The target is an antirestriction protein from Alcaligenaceae.

Target sequence (residues cited without a chain prefix): MLTGELAVYGWLDRLSEDYHGGYWHYYEIPGSFYMAPTGHDTLRIVWPLNWCNRTMSADAAGIVATLFALSELCQRPQGADLVDKYCALREFASVHAEASAILAAID

Starting antibody Fv (heavy chain HC and light chain LC, each numbered sequentially): VH: EVQLVESGGGLVQPGGSLRLSCAASEFTVDDYDMSWVRQAPGKGLEWVSVILPDGSTYYADSVKGRFTISRDSSKNTLYLQMNSLRAEDTAVYYCARDESFALFDYWGQGTLVTVSS VL: DIQMTQPPSPLFASVGDRVTITCRASQSIFRTLAWYQQKPGKAPKLLIYKASKLQSGVPSRFSGSGSETEFTLTISSLQPDDFATYYCQQSLYNTVTFGQGTKVEIK

In silico complex, binder last:
């Protein structure tokens, strides 16, 4: 397991009181990736700094957690290469069926 | 009212095979993560395997390659096919429903598997 | 993989005692920890999830705390029904591991 994967799990743990562990799938997308937990219909995402309180699918919640993790890792000296991954995933999220919820959570 | 009833346990020789069944009522097995958890006599709990609603499966390293989890929607039943059994597989096997992310909220009564010559 | 360590059994206590059971993870699992109670001849019963959340129907004398690698189950005033074995369980991602159990026995 890579340090980046732990960041995704940690962010979902922080963002959702409904998340208490689980089974994860890795998804490749053009220019990036995301991870999402499986086996559940929805997770409630709460982030006080942007006043987000949204219920979304586990797939959408995984995208949110991955975006938070990439944003955090991009700010590290070794993370400059992850900016392209963040941007590509954000673009993927903008055309996702739940784009409104995802984009609200990250901004 | 949620009930899980395991069956199929018994005495088997090393190298042998058994298939365990878990009949579910008051919910649909396809809608939940369904797991097998075992407990050797006098010992602690050990997770064995899970099948997810989308059909994905995961296994503990100790059983990977030897055990297969499956389900039959028409019978609302979970299965564990156990091959190449070893003495250390001797345990009570529980079927457990995973409400949310490996949170086992309902358990069956267990079925005993004994692997001995 | 992720190892869960509980203190040696048994733990001797009397009715009315405050009982504390600890659990240590070999790596950070954030808050993805559950506590189970098991009595002889019975299946385990879920008590606590997400480190500190009480499962429905569990008496309020049970509580959980901790995060990352160190966790505690507390029984504020031990009752006769509470003599049992207690297991912690991690579920961070894709695999599940239990601690070896801590048996609470009458002093």
């Amino acid at each position: 397991m890579l340090t980046g994967e732990l960041a995704v799990y940690g962010w979902l743990d922080r963002l959702s009181e409904d998340y208490h562990g689980g089974y994860w799938h890795y998804y490749e997308i053009p220019g990036s990736f995301y991870m999402a937990p499986t086996g559940h219909d929805t997770l409630r995402i709460v982030w006080p700094l942007n006043w987000c309180n949204r219920t979304m699918s586990a797939d959408a919640a995984g995208i949110v957690a991955t975006l938070f993790a990439l944003s955090e890792l991009c700010q590290r000296p070794q993370g400059a290469d992850l900016v392209d991954k963040y941007c590509a995933l954000r673009e993927f999220a903008s055309v996702h069926a739940e784009a409104s919820a995802i984009l609200a959570a990250i901004d | 009212e949620v009930q899980l009833v395991e069956s199929g346990g018994g005495l088997v020789q090393p190298g042998g095979s058994l298939r365990l069944s878990c009949a579910a009522s008051e919910f649909t097995v396809d809608d939940y993560d369904m797991s097998w958890v075992r407990q050797a006599p006098g010992k602690g709990l050990e997770w064995v395997s899970v099948i997810l609603p989308d059909g994905s499966t995961y296994y503990a390293d100790s059983v990977k390659g030897r055990f297969t989890i499956s389900r039959d929607s028409s019978k609302n039943t979970l299965y564990l096919q156990m091959n190449s059994l070893r003495a250390e597989d001797t345990a009570v096997y529980y079927c457990a429903r995973d409400e949310s992310f490996a949170l086992f909220d309902y358990w069956g009564q267990g079925t005993l598997v004994t692997v001995s010559s | 993989d992720i190892q869960m360590t509980q203190p040696p059994s048994p733990l001797f206590a009397s009715v009315g005692d405050r009982v504390t059971i600890t659990c240590r993870a070999s790596q950070s699992i954030f808050r993805t920890l559950a506590w189970y109670q098991q009595k002889p001849g019975k299946a385990p019963k879920l008590l606590i999830y997400k480190a500190s959340k009480l499962q429905s129907g569990v008496p309020s004398r049970f509580s959980g705390s901790g995060s990352e690698t160190e966790f505690t189950l507390t029984i504020s005033s031990l009752q006769p029904d509470d003599f049992a074995t207690y297991y912690c369980q991690q579920s961070l991602y894709n695999t599940v591991t239990f601690g070896q159990g801590t048996k609470v026995e009458i002093k």

All structures and outcomes here were predicted by computer, and none was measured in an assay.

## Mutant 1

In HC V29I + HC F101Y + LC K53R, the original phenylalanine lay against target Y19 through G22, P37, H40 and L43. The lysine paired with E17, and the valine had no stable contact.

Computed binding went down. The arginine kept the salt bridge, but the tyrosine lost G22, P37 and H40, so its added hydroxyl may have fitted poorly.

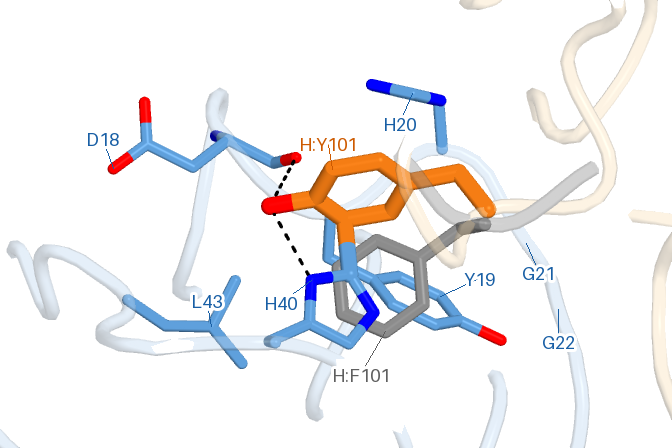
HC F101Y near target H20, G21 and H40, with the old side chain gray, the new one orange and target residues blue. Here and below, any dashes link polar atoms that lie close in one sampled model; the text goes by what most predictions agree on, which may be fewer bonds.

## Mutant 2

HC D54S + HC E99Y + LC R31K replaced an aspartate grazing target H25, a glutamate with no regular partner, and an arginine salt-bridged to D13 and E17.

Predicted binding was much weaker. The lysine kept a backbone hydrogen bond to D13 but neither salt bridge. Arginine's broad guanidinium group probably spanned these acids better than a single amine could.

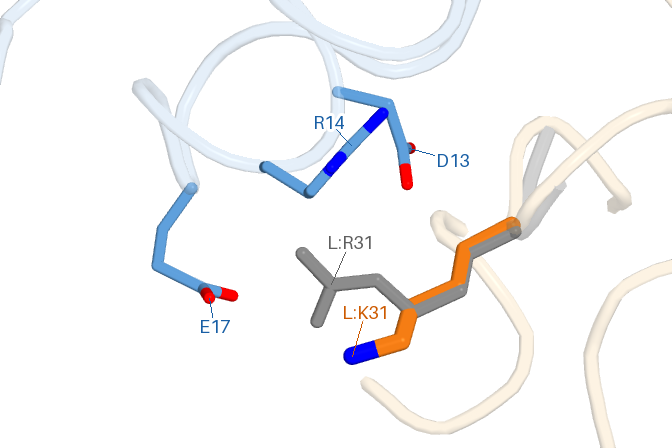
LC R31K beside target D13, R14 and E17.

## Mutant 3

Next came HC D98T + HC F101Y + LC N94L. The aspartate had brushed target Y23, the phenylalanine had covered the H20 loop, and the asparagine had hydrogen-bonded to the G22 and W24 backbones.

Computed binding fell sharply. The leucine lost those bonds, the threonine made no lasting contact, and the tyrosine covered less surface. HC Y58 also lost its bond to W24, suggesting a loosened hold on the target backbone.

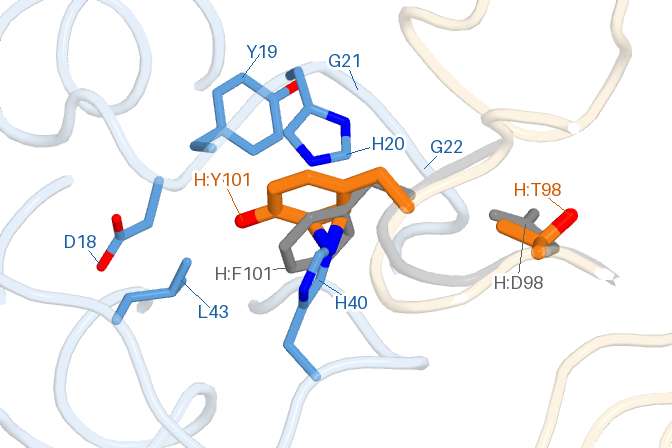
HC F101Y + HC D98T with target Y19, H20, G21 and H40.

## Mutant 4

HC Y58R + LC K53Q + LC S91L removed a tyrosine contacting target Y23, W24 and H25, the lysine paired with E17, and a serine bonded to the H20 and G22 backbones.

Predicted binding was far weaker. The complex could not be placed reliably, so contacts cannot explain the loss.

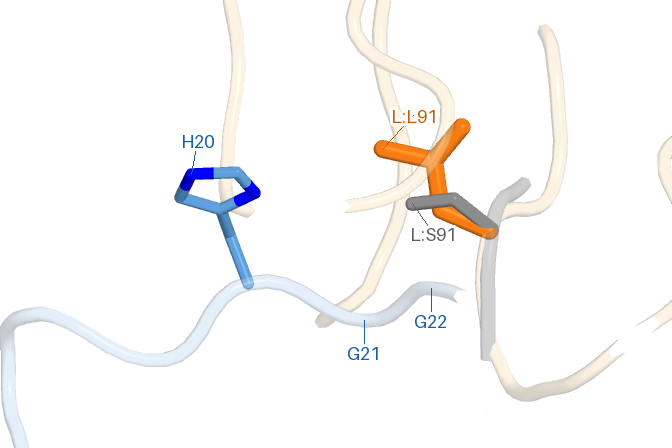
LC S91L beside target H20, G21 and G22.

## Mutant 5

Before HC E99D + LC F30A + LC Y49V, the phenylalanine rested on target Y9, G10 and D13 and the tyrosine on H20, while the glutamate had no stable partner.

Computed binding dropped. The valine still reached H20, but the alanine kept only D13, and LC K53 lost its E17 salt bridge. Glycine leaves a flat patch on a helix, which the aromatic ring probably covered better.

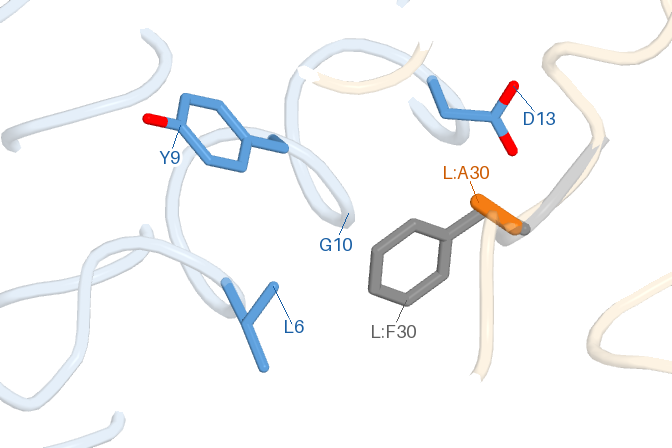
LC F30A against target L6, Y9, G10 and D13.

## Mutant 6

HC F101Y + HC F104M + LC Y93L changed the ring on the target's H20 loop, a phenylalanine without lasting target contact, and a tyrosine touching M1 and Y9.

Predicted binding weakened. The leucine shifted to target L2, LC S91's hydrogen bonds rearranged, and LC L92 lost its bond to Y19. A disturbed CDR-L3 may have contributed, though HC Y101 also packed less extensively.

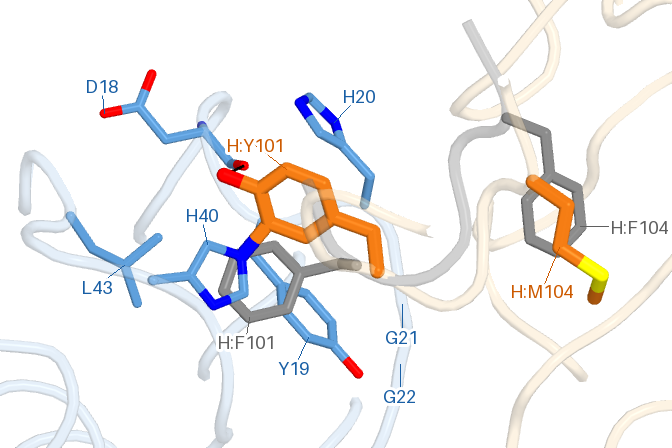
HC F101Y + HC F104M with target H20, G21 and H40.

## Mutant 7

In HC L52V + HC S56R + LC Y93L, the outgoing leucine had touched target Y23 and T38, the serine had bonded to H25, and the tyrosine had met M1 and Y9.

Computed binding went down steeply. No trustworthy arrangement of the complex emerged, leaving the cause open.

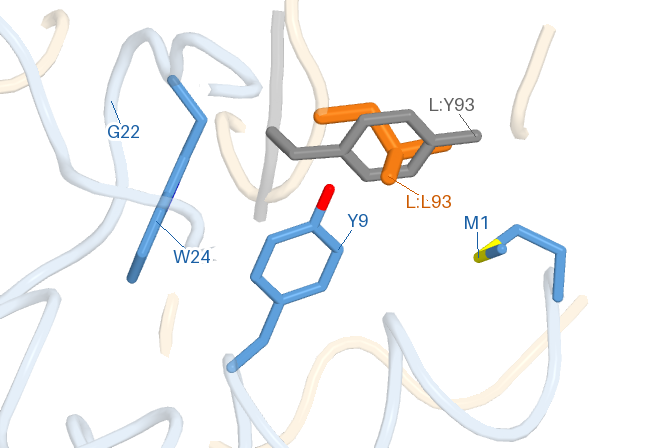
LC Y93L near target M1, Y9 and W24.

## Mutant 8

HC P53S + HC F104M + LC Y93A replaced a proline skimming target G39, the phenylalanine with no stable target contact, and the tyrosine on M1 and Y9.

Computed binding went up, and this became the parent sequence. The alanine retained Y9, and LC N94 gained packing against W24. A small residue at LC 93 plausibly let the loop settle, although no mutation was tested alone.

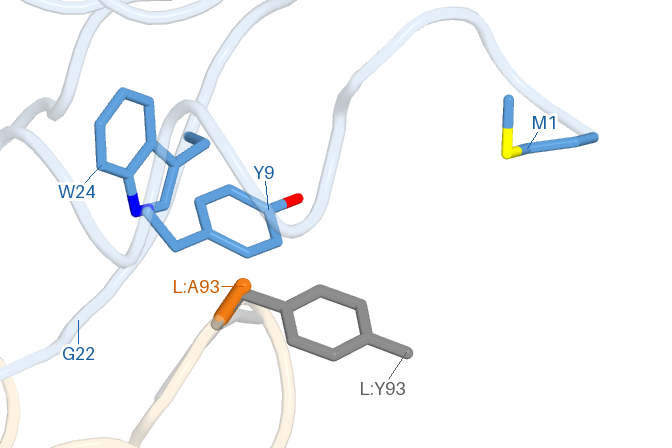
LC Y93A near target M1, Y9 and W24.

## Mutant 9

HC L52F + LC S28T + LC S91T enlarged the leucine on target Y23 and T38, a serine grazing L6, and the serine bonded to H20 and G22.

Predicted binding was essentially unchanged, so the parent sequence stayed. LC T91 preserved the hydrogen bonds, presumably helped by retaining a hydroxyl. The phenylalanine touched only Y23, and gains and losses elsewhere may have balanced.

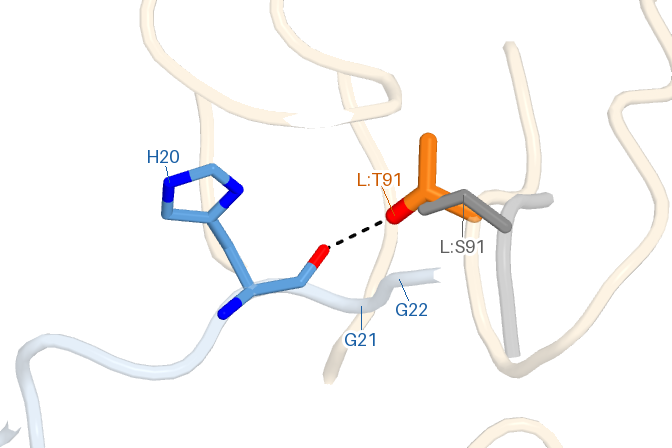
LC S91T beside target H20, G21 and G22.

## Mutant 10

HC S56T + HC F101P + LC L92Y altered a serine now just brushing target H25, the phenylalanine spanning Y19, G21, P37, H40 and L43, and a leucine contacting Y9 and Y19.

Predicted binding became much weaker, with no dependable model of the complex. Proline may have strained CDR-H3, but there were no reliable contacts to support that.

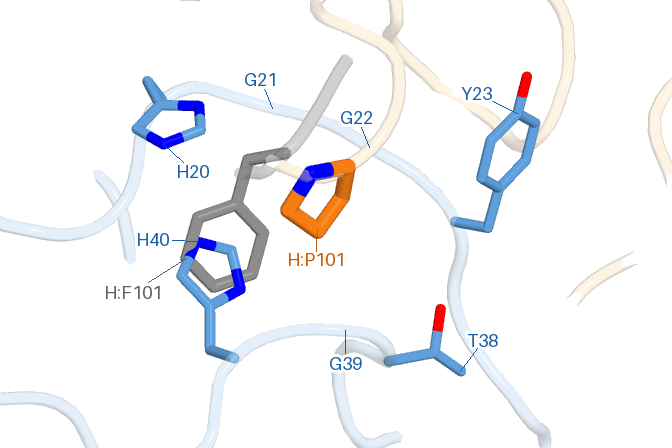
HC F101P near target H20, Y23 and H40.

## Mutant 11

With HC L52F + HC Y58L + LC S91I, the residues replaced had contacted target Y23 and T38, Y23 through H25, and H20 and G22, respectively.

Computed binding dropped a long way. HC L58 kept Y23 but lost the bonds to W24 and H25, and the isoleucine lost the bond to H20. Since HC L52F was tolerated in mutant 9, the other two mutations are likelier causes.

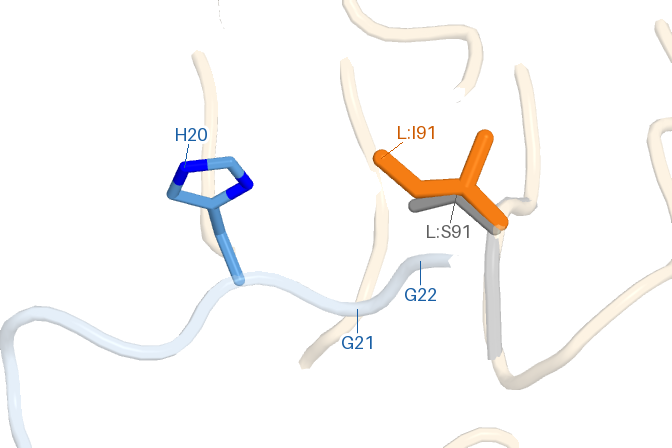
LC S91I beside target H20, G21 and G22.

## Mutant 12

HC V29I + HC S100D + LC A93E changed a valine without stable contact, a serine lightly touching target H20 and H40, and the alanine on Y9.

Predicted binding was far weaker. The aspartate gained hydrogen bonds to H40 and D41, but both it and HC E99 sat near D41's negative charge. LC E93 lost Y9, and its neighbours lost backbone bonds to Y19 and G22. Repulsion and a displaced CDR-L3 probably outweighed the gains.

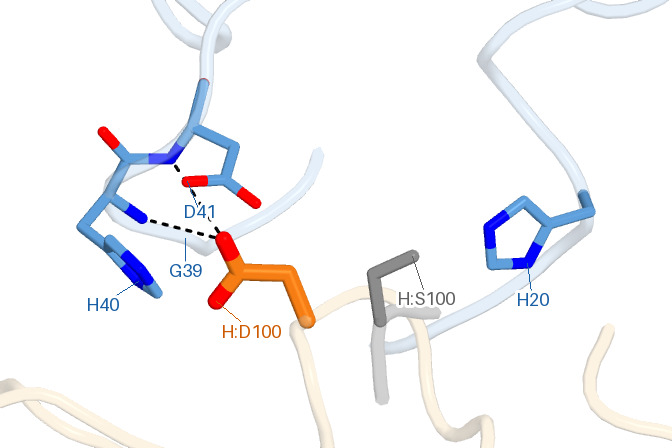
HC S100D with target H20, G39, H40 and D41.

## Mutant 13

In HC S56D + LC S91L + LC L92V, the first serine had grazed target H25, the second had bonded to H20 and G22, and the leucine had engaged Y9 and Y19.

Computed binding fell heavily. The aspartate bonded to H25, but CDR-L3 lost its bonds to H20 and Y19, along with that between LC N94 and G22. Bulk at LC 91 may have pushed the loop away.

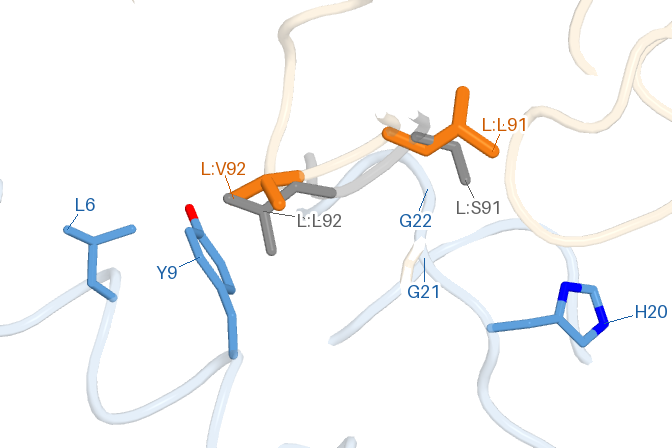
LC L92V + LC S91L with target Y9, H20 and G22.

## Mutant 14

HC F101K + LC F30L + LC S91A replaced the ring between target Y19 and H40, the ring on the L6 to D13 helix, and the serine bonded to H20 and G22.

Predicted binding was weaker. The lysine packed only against H20, the leucine lost D13, and the alanine, lacking a hydroxyl, lost the H20 bond. Any of these could have contributed.

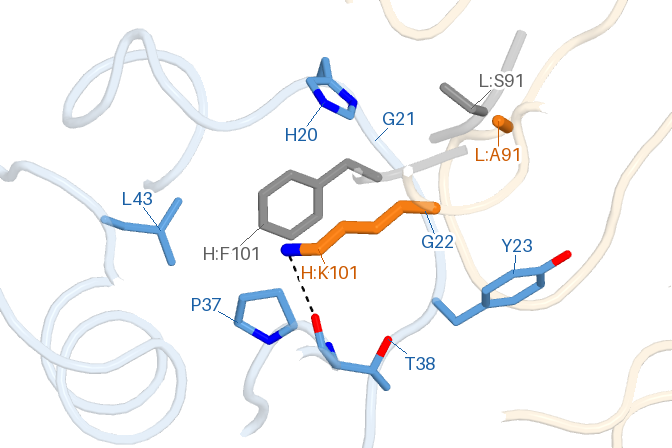
HC F101K + LC S91A near target H20, G22 and P37.

## Mutant 15

HC D98E + HC F101G + LC A93G changed the aspartate that just reached target Y23, the broadly packed phenylalanine between Y19 and H40, and the alanine on Y9.

Predicted binding was stronger, making this the new parent sequence. The glutamate packed against Y23 and hydrogen-bonded to it, probably thanks to its extra methylene. Both glycines made only glancing contact, while HC S100 gained a backbone bond to H20 and packing against G39 and H40. Added flexibility may have let CDR-H3 compensate for the missing ring, but the individual effects cannot be separated.

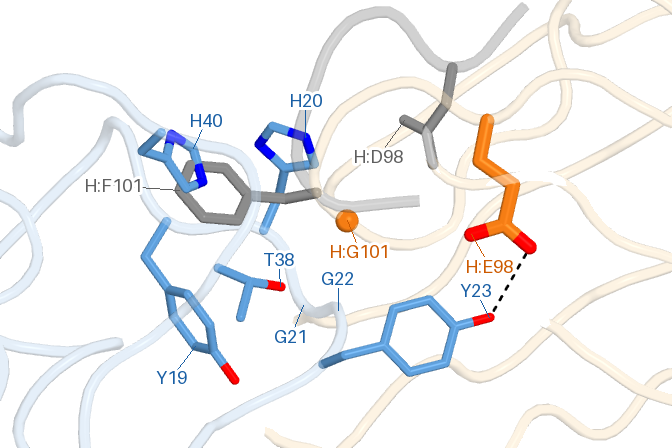
HC F101G + HC D98E with target H20, Y23 and H40.

## Mutant 16

HC V50M + HC G101T + LC V96W enlarged two valines resting on target Y23 and the glycine skimming H20 through G22.

Computed binding went down sharply. The threonine reached G22, T38 and G39, but the methionine only grazed Y23 and the tryptophan moved to G22. HC E98 lost Y23, although HC Y58 gained a bond to it. Crowding around that target tyrosine is a plausible cause.

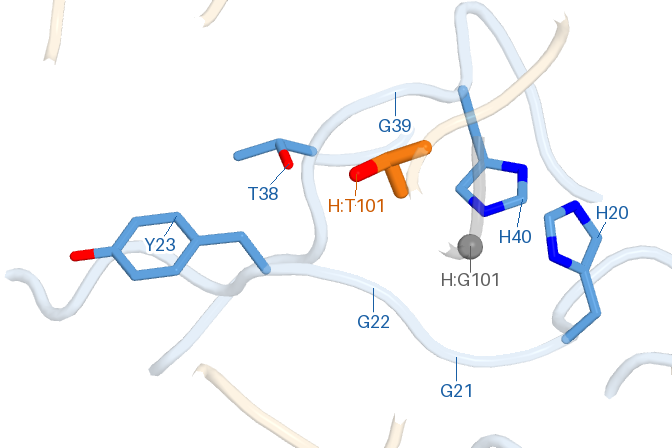
HC G101T near target G22, Y23, T38 and G39.

## The resulting design

Mutant 15 was the best overall, with much stronger predicted binding than the starting Fv. It carried HC P53S + HC D98E + HC F101G + HC F104M + LC Y93G.

Final sequence: VH: EVQLVESGGGLVQPGGSLRLSCAASEFTVDDYDMSWVRQAPGKGLEWVSVILSDGSTYYADSVKGRFTISRDSSKNTLYLQMNSLRAEDTAVYYCAREESGALMDYWGQGTLVTVSS VL: DIQMTQPPSPLFASVGDRVTITCRASQSIFRTLAWYQQKPGKAPKLLIYKASKLQSGVPSRFSGSGSETEFTLTISSLQPDDFATYYCQQSLGNTVTFGQGTKVEIK

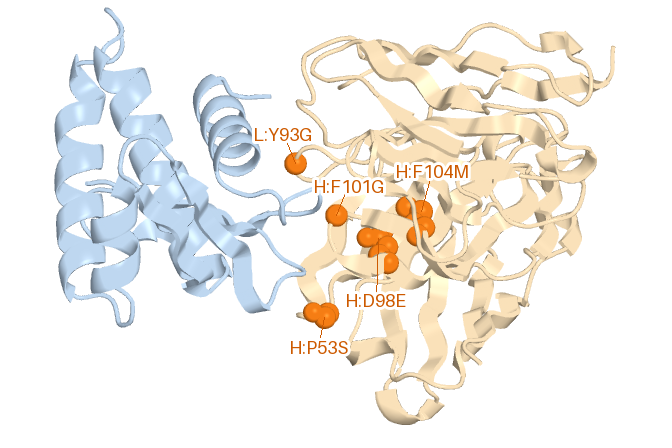
The final complex, with the target pale blue, the binder pale orange and side chains that differ from the start as orange spheres.

Because mutations always came in groups, preferences at single positions are inferences. The predictions favor surrounding target Y23 with compact hydrophobic residues (HC V50, HC L52, HC A102 and LC V96), the ring of HC Y58, and a glutamate at HC 98 long enough to hydrogen-bond. They also favor an aromatic LC F30 over the helix at G10, and positive charge facing D13 and E17, supplied by LC R31, LC K50 and LC K53.

Along the target's H20 to W24 stretch, the models favor close backbone contact: serine or threonine at LC 91, alanine or glycine at LC 93, asparagine at LC 94, and serine at HC 100. Glycine suited HC 101, at least alongside HC E98 and LC G93. The predictions argue against bulky hydrophobics at LC 91, tyrosine, lysine or proline at HC 101, enlarging the valines beside Y23, and adding negative charge near target D41.